The target is a copper-binding protein, or possibly one domain of it: MRTIFLSALVGASVSFASYTVQANQTWQGHGVVQSISDSAVMLRHEAIPELKWPAMTMPFTLSAGATLNDAKPGDEVTFTLERAGDGFQIISLTPAR

The starting binder is a nanobody of 117 residues: QVQLQESGGGLVEAGGSLRLSCLGSGLSISGYIMGWFRQAPGKEREFVASISWSGGKTNYADSVKGRFTISRDNAKNTVYLQMSSLKPEDTAVYYCAGFSPSSPPVWGQGTQVTVSS

Folding the sequences together gives this model.
Amino acid sequence: MRTIFLSALVGASVSFASYTVQANQTWQGHGVVQSISDSAVMLRHEAIPELKWPAMTMPFTLSAGATLNDAKPGDEVTFTLERAGDGFQIISLTPAR
Amino acid sequence: QVQLQESGGGLVEAGGSLRLSCLGSGLSISGYIMGWFRQAPGKEREFVASISWSGGKTNYADSVKGRFTISRDNAKNTVYLQMSSLKPEDTAVYYCAGFSPSSPPVWGQGTQVTVSS
């Protein structure tokens, strides 16, 4: 007569919380550089349809690693605007020439 | 439907001070970059000041730097523009605006500021 002992194995369930880093949303705009500092650019920009923004002149914060491509006041540029933690910021300026 | 309402405008002598307020109504400003713009007769609307979501970053037009201060109180759903050392060229209708990645910009109806010499 063989007695089989069933050992109850209590498995610990380890729930892994997976954090997915989402890329920030970006938009492209077009405009003329009015002024540039080390931290901001003033743009006279055309409407940005995806944001439903009208044409206006306003400053945008430059991201720390922004690619400026030697943009200067008076240049017509395509700019890439990124949603950042505390607002919008410019991540690139690309002169039309 | 008014979602931003400005107040505090009026007639003031040159060198005087005014404080403009912008109250969100049916709109939480905490998700918006808030700004002030102004428009003088015969001119295009121009940027005056802006403030980030948390208030940690501000921008000013060169013409108002050192004289104007933008601030926000998200708990009171209000943005302020403290104007000091006012000049006749500051005479304009002042507009509050909010900018968000998830909705169109919102604008107030404007408040008149008149600076007499």

Let's get our bearings at the site, numbering each chain sequentially rather than by an antibody scheme. The binder's CDR2 meets a target loop running from Ala84 to Gly87, with Arg83 and Phe88 on the flanking strands. Its CDR3 lies against the target's Trp27, Lys52, Trp53 and Met56, while framework residue Phe47 rests on the target's Met58 and Pro59. Both chains have a Trp53, so I'll say which I mean.

Every structure and effect here comes from a prediction model, and no binding was measured. We compare each mutant with the baseline, the best design up to that point.

## Mutant 1: P105A

We begin in CDR3, where the binder's Pro105 rests against the target's Trp53. Changing it to alanine is predicted to impair binding. Alanine only grazes the target's Leu51, Lys52 and Trp53. Proline's ring probably offers the indole a better surface, and may also steady the loop.

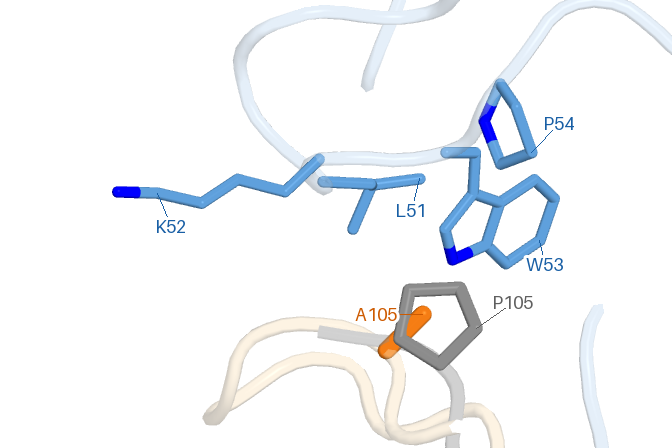
P105A near target Leu51, Lys52, Trp53 and Pro54, with the old side chain in gray, the new one in orange and target residues in blue. Throughout, dashed lines are the polar contacts of just the one model drawn; a bond that most other predictions lack is treated as absent in the text.

## Mutant 2: S102T

The binder's Ser102, also in CDR3, has no consistent contact with the target. With threonine there, predicted affinity is essentially unchanged, and we keep the serine. Threonine makes no lasting contact either, so its extra methyl presumably has nothing to work with.

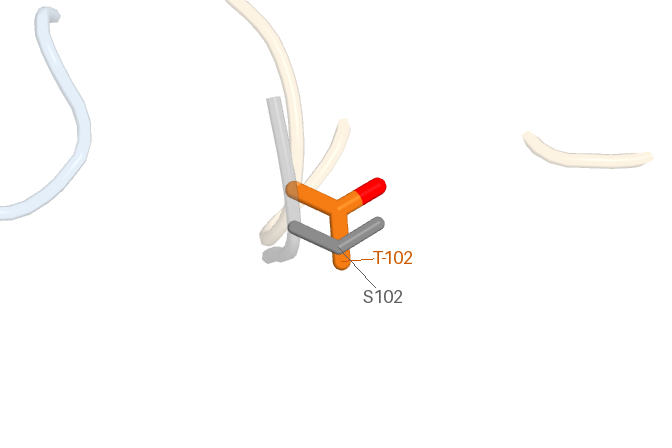
S102T, with no target residue near enough to draw.

## Mutant 3: N59S

Now to CDR2, where the binder's Asn59 packs against the target's Pro59. Shorten it to serine, and predicted affinity is much lower. Serine hardly reaches the proline, and the binder's Trp53 loses its backbone-to-backbone hydrogen bond with target Asp86. A gap here may loosen the seating of the whole loop.

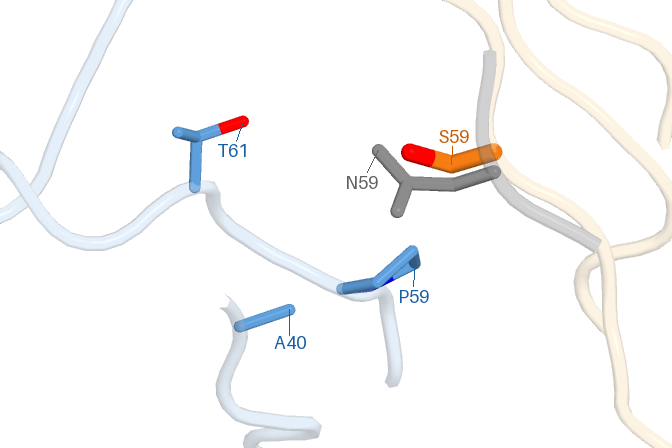
N59S beside target Ala40, Pro59 and Thr61.

## Mutant 4: N59W

What if the same asparagine, lying on target Pro59, becomes tryptophan? Predicted binding stays about level, so asparagine remains. Tryptophan keeps the proline contact, and the binder's Phe47 picks up target Met42. This position seems to need enough reach to meet the proline, with no clear reward for further bulk.

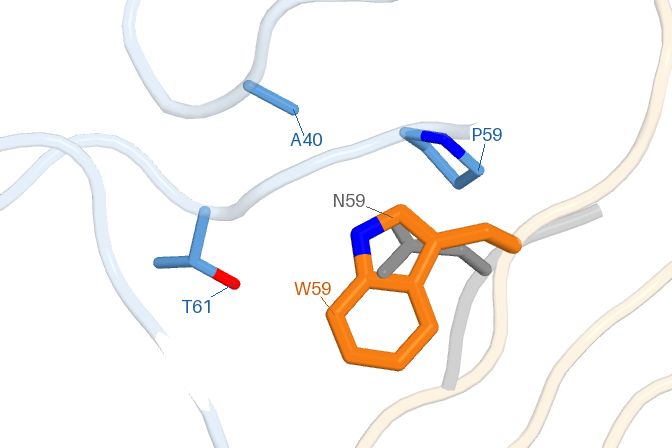
N59W beside target Ala40, Pro59 and Thr61.

## Mutant 5: F99I

The binder's Phe99, in CDR3, sits against the target's Trp53 and Met56. Isoleucine in its place is predicted to impair binding severely. The model finds no reliable pose, so we cannot read new contacts. Plausibly, a flat aromatic ring fits between tryptophan and methionine in a way that a shorter, branched side chain cannot.

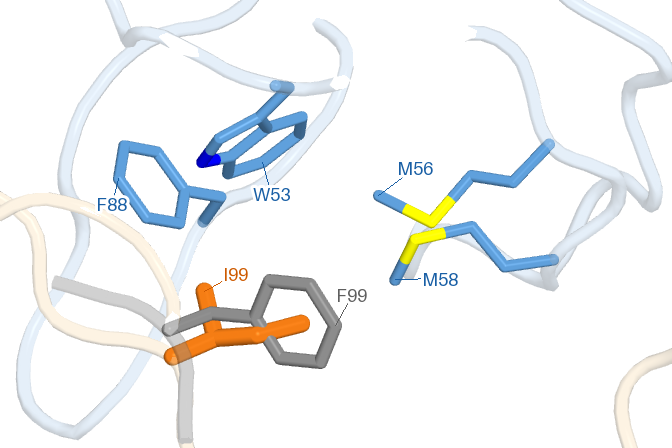
F99I among target Trp53, Met56, Met58 and Phe88.

## Mutant 6: K57D

Lys57, in the binder's CDR2, only brushes the target's Thr61 and Asp86. Reversing its charge with aspartate is predicted to improve binding, and this becomes the baseline. Asp57 packs against Thr61 and hydrogen-bonds to it. The binder's Asn59 now bonds to Thr61 too, and its Pro105 gains contact with target Pro54. A short acceptor apparently suits the threonine better than a long, flexible lysine.

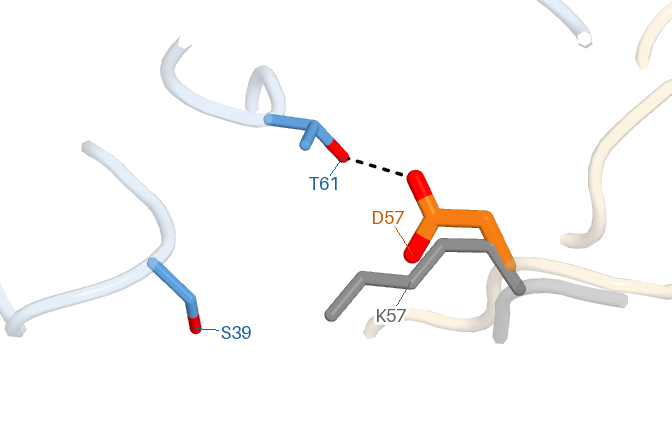
K57D near target Ser39 and Thr61.

## Mutant 7: W53T

The binder's Trp53, in CDR2, covers target Arg83, Asp86 and Gly87, while its backbone hydrogen-bonds to Asp86. When we substitute threonine, predicted affinity is far lower. No trustworthy pose emerges, though a small side chain would presumably leave much of this target loop uncovered.

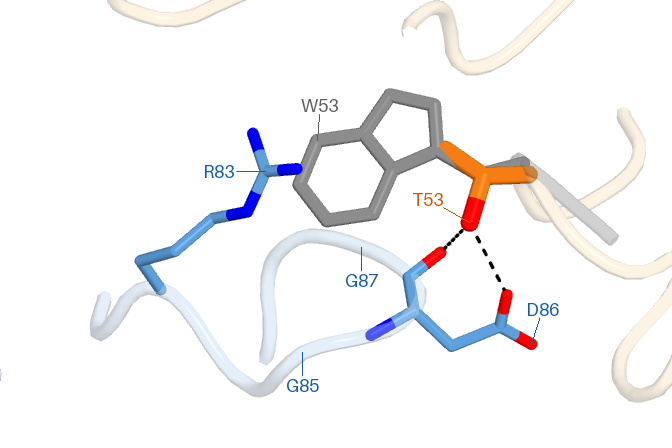
T53 replacing tryptophan in W53T, beside target Arg83, Gly85, Asp86 and Gly87.

## Mutant 8: W53S

Next, serine replaces that same tryptophan over target Arg83, Asp86 and Gly87. This too is predicted to impair binding greatly. Serine scarcely meets Asp86, and the binder's Ser52 and Gly56 both lose their hydrogen bonds to it. That suggests the large ring helps hold its neighbors in position.

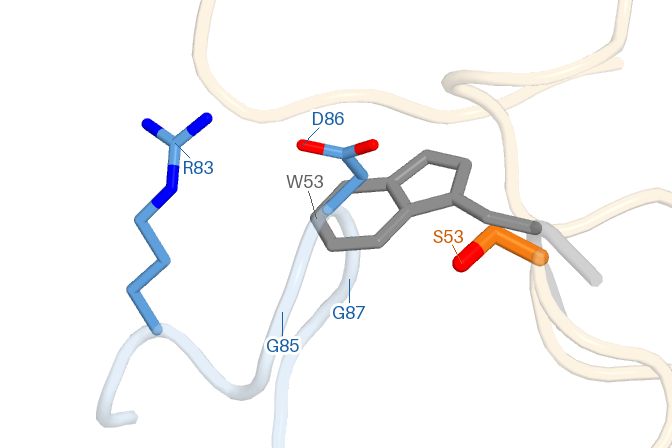
W53S beside target Arg83, Gly85, Asp86 and Gly87.

## Mutant 9: W53R

Now the tryptophan on the target's Asp86 loop becomes arginine, long and positively charged. Predicted affinity is much lower. Arginine does hydrogen-bond to the backbone of target Gly85 and Asp86, and the binder's Phe37 gains target Met56. But the new charge lies near target Arg83, and the binder's Asp57 ends up near target Asp86. The bonds to target Thr61 disappear, as does the one from binder Gly56 to Asp86. Repulsion probably compounds the loss of the ring.

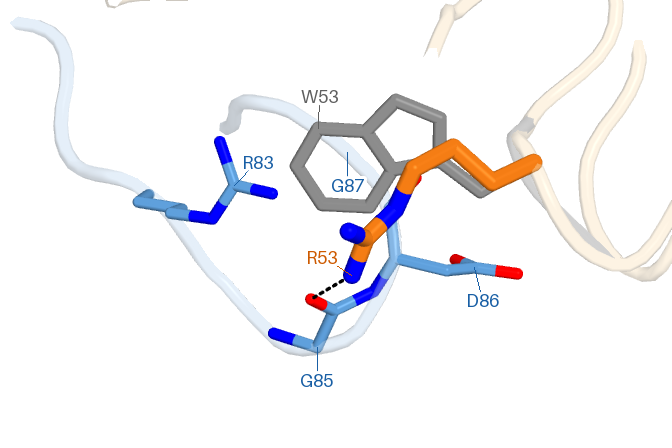
W53R beside target Arg83, Gly85, Asp86 and Gly87.

## Mutant 10: S54N

One step along CDR2, the binder's Ser54 hydrogen-bonds to target Asp86 through both backbone and side chain. The mutation to asparagine is predicted to impair binding. The backbone bond survives, but the side chain now merely packs on Asp86. Asparagine may be giving up the hydroxyl's bond without offering enough in return.

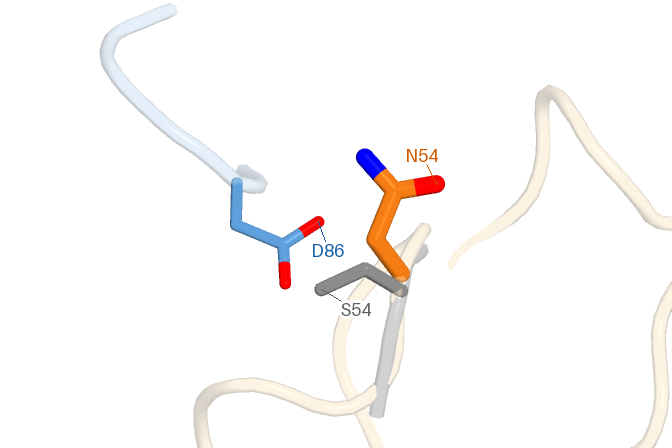
S54N next to target Asp86.

## Mutant 11: G55L

The binder's Gly55 makes only glancing contact with target Asp86. With leucine here, predicted affinity is far lower. Leucine finds no stable partner, and the binder's Ser52 and Trp53 lose their hydrogen bonds to Asp86. Glycine allows backbone angles that other residues resist, and this turn likely depends on them.

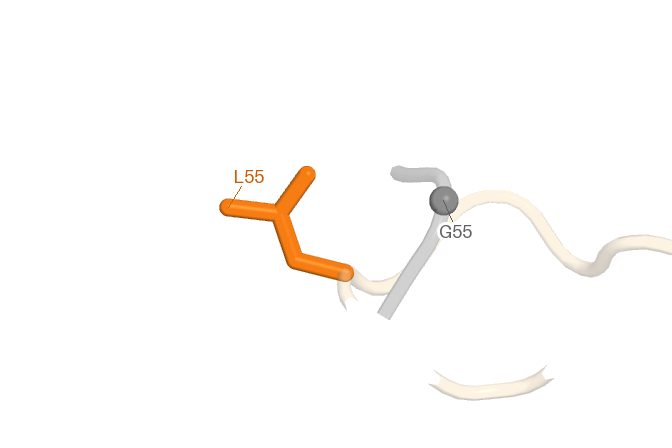
G55L, with the old binder laid onto the new pose and no target residue close enough to draw.

## Mutant 12: G56L

Its neighbor, Gly56, makes a backbone hydrogen bond to target Asp86. The same change to leucine leaves predicted binding about where it was, and we retain glycine. The backbone bond persists, though the binder's Pro105 slips off target Pro54. Evidently this position can take a side chain without disturbing the turn.

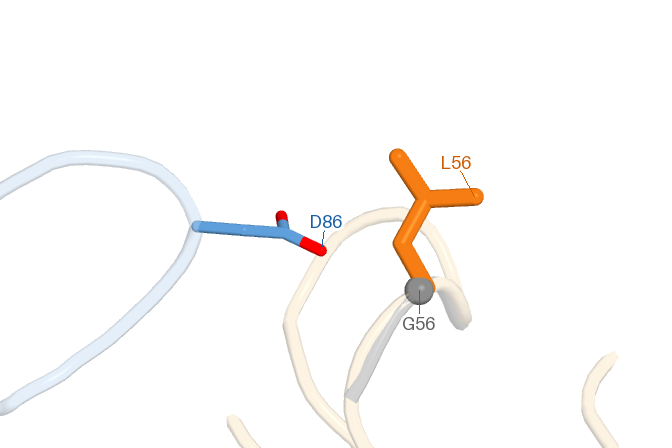
G56L next to target Asp86.

## Mutant 13: S50F

Ser50, at the start of the binder's CDR2, has no regular partner on the target. Phenylalanine there is predicted to impair binding. The ring reaches target Met58, while the binder's Phe37 and Pro105 gain target Met56 and Lys52, respectively. Yet binder Gly56 loses its bond to Asp86, and Asp57 and Asn59 lose theirs to Thr61. The added bulk seems to shift the binder, buying packing at the cost of polar contacts.

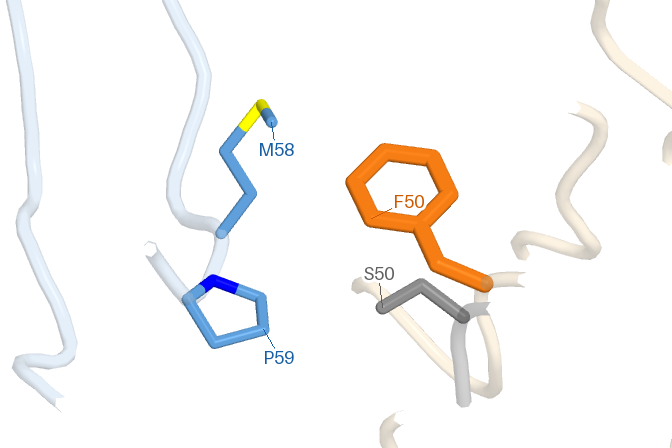
S50F near target Met58 and Pro59.

## Mutant 14: I33L

In CDR1, the binder's Ile33 packs against target Gly87 and Phe88. With its isomer leucine, predicted affinity is higher, so this mutation joins K57D in the baseline. Leu33 keeps only the Phe88 contact. The binder's Trp53 trades target Arg83 for Phe88, and its Phe99 gains target Met58, although Pro105 leaves target Pro54. Moving the branch point may let the surrounding hydrophobic groups settle together more closely.

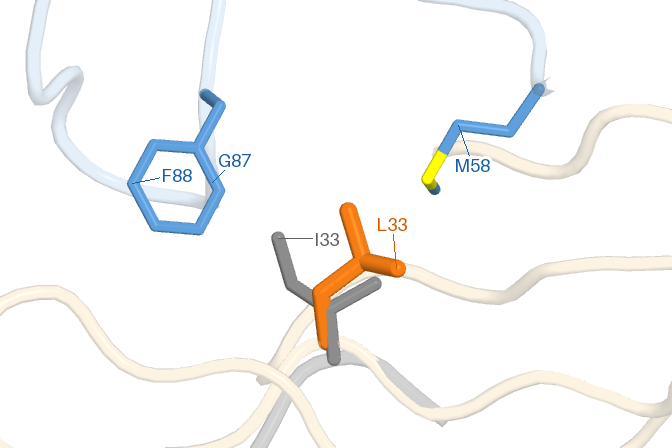
I33L among target Met58, Gly87 and Phe88.

## Mutant 15: W53Y

In this baseline, the binder's Trp53 lies on target Asp86, Gly87 and Phe88, with backbone bonds to Asp86. Swapping it for tyrosine is predicted to impair binding. Tyrosine preserves those bonds and most of the packing, but misses Phe88. A salt bridge between binder Glu44 and target Arg44 also goes. As with the earlier substitutions here, the broad indole looks hard to replace, though another aromatic comes closer.

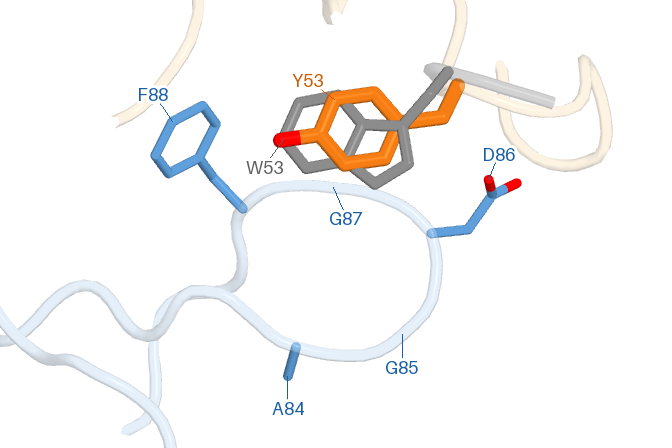
W53Y beside target Ala84, Gly85, Asp86, Gly87 and Phe88.

## Mutant 16: S54Y

We return to the binder's Ser54, bonded to target Asp86 by backbone and hydroxyl, and put in tyrosine. This is predicted to improve binding, and we carry it forward. Tyr54 keeps the backbone bond and packs on Asp86. The binder's Trp53 gains target Arg83 and Gly85, while losing its backbone-to-backbone bond with Asp86.

Asparagine, on an earlier baseline, made the same kinds of contact as tyrosine, so those alone don't explain the difference. Perhaps the ring, together with the resettled tryptophan, more than repays the lost serine bond.

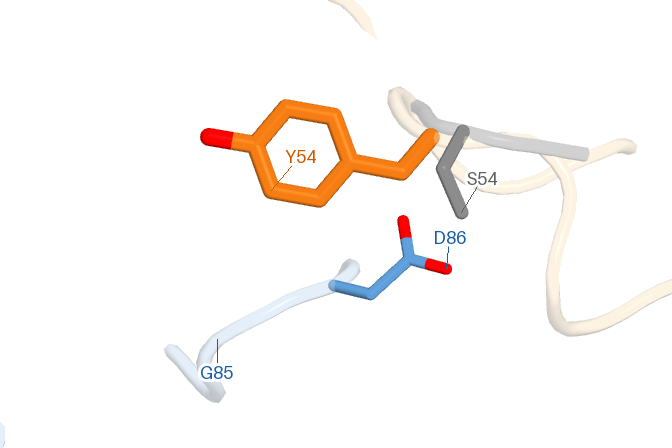
S54Y near target Gly85 and Asp86.

## Mutant 17: L33F

The binder's Leu33 rests on target Phe88, and we enlarge it to phenylalanine. Predicted affinity is much lower, and the model cannot place the binder with confidence. Since isoleucine and leucine both fit, the likely trouble is a rigid ring crowding a tight space.

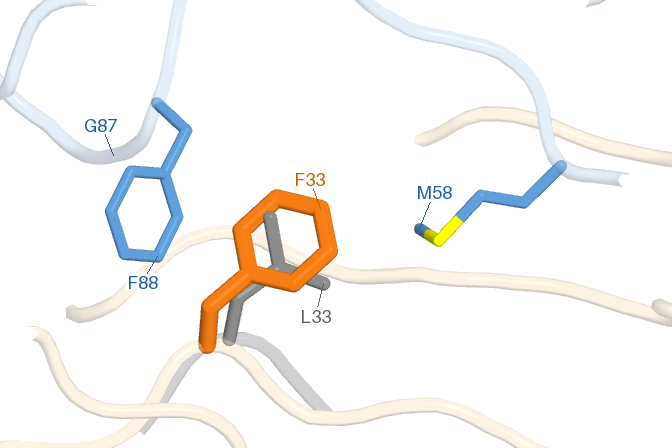
L33F among target Met58, Gly87 and Phe88.

## What this target wants

The best design carries I33L, S54Y and K57D. Its modelled interface is confident, and its predicted affinity is much higher than that of the starting binder.

Here is its sequence: QVQLQESGGGLVEAGGSLRLSCLGSGLSISGYLMGWFRQAPGKEREFVASISWYGGDTNYADSVKGRFTISRDNAKNTVYLQMSSLKPEDTAVYYCAGFSPSSPPVWGQGTQVTVSS

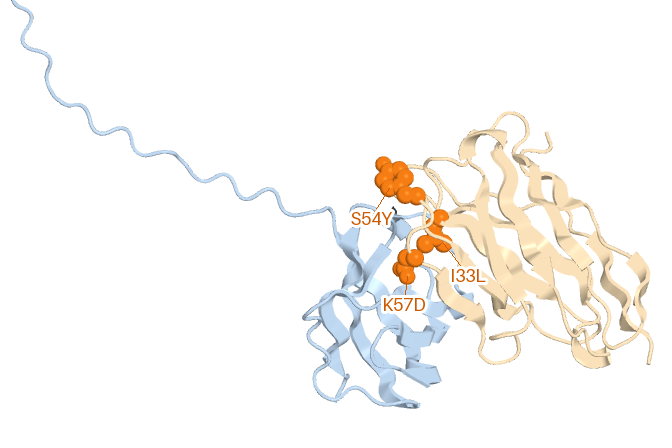
The final complex, with the target pale blue, the binder pale orange and the side chains changed from the start as orange spheres.

The predictions favor a CDR2 that wraps the target's Asp86 loop. On the binder, that means tryptophan at 53 to cover it, tyrosine at 54 beside it and glycine at 55 in the turn, with Ser52 and the loop's backbone supplying hydrogen bonds. Aspartate at binder position 57 suits target Thr61, and position 59 needs enough length to reach target Pro59, as asparagine has.

For hydrophobic packing, they favor the binder's Leu33 against target Phe88, its Phe99 against target Trp53, Met56 and Met58, and its Pro105 on target Trp53. Binder Phe37, Phe47, Pro101 and Pro104 also line the interface, but were never varied.

They argue against small or positive side chains at binder position 53, asparagine at 54, trimming 59, 99 or 105, and added bulk at 33, 50 or 55. Leucine at 56 and threonine at 102 make little difference. Above all, the predictions favor new packing that keeps CDR2 seated on the target's Asp86 and Thr61.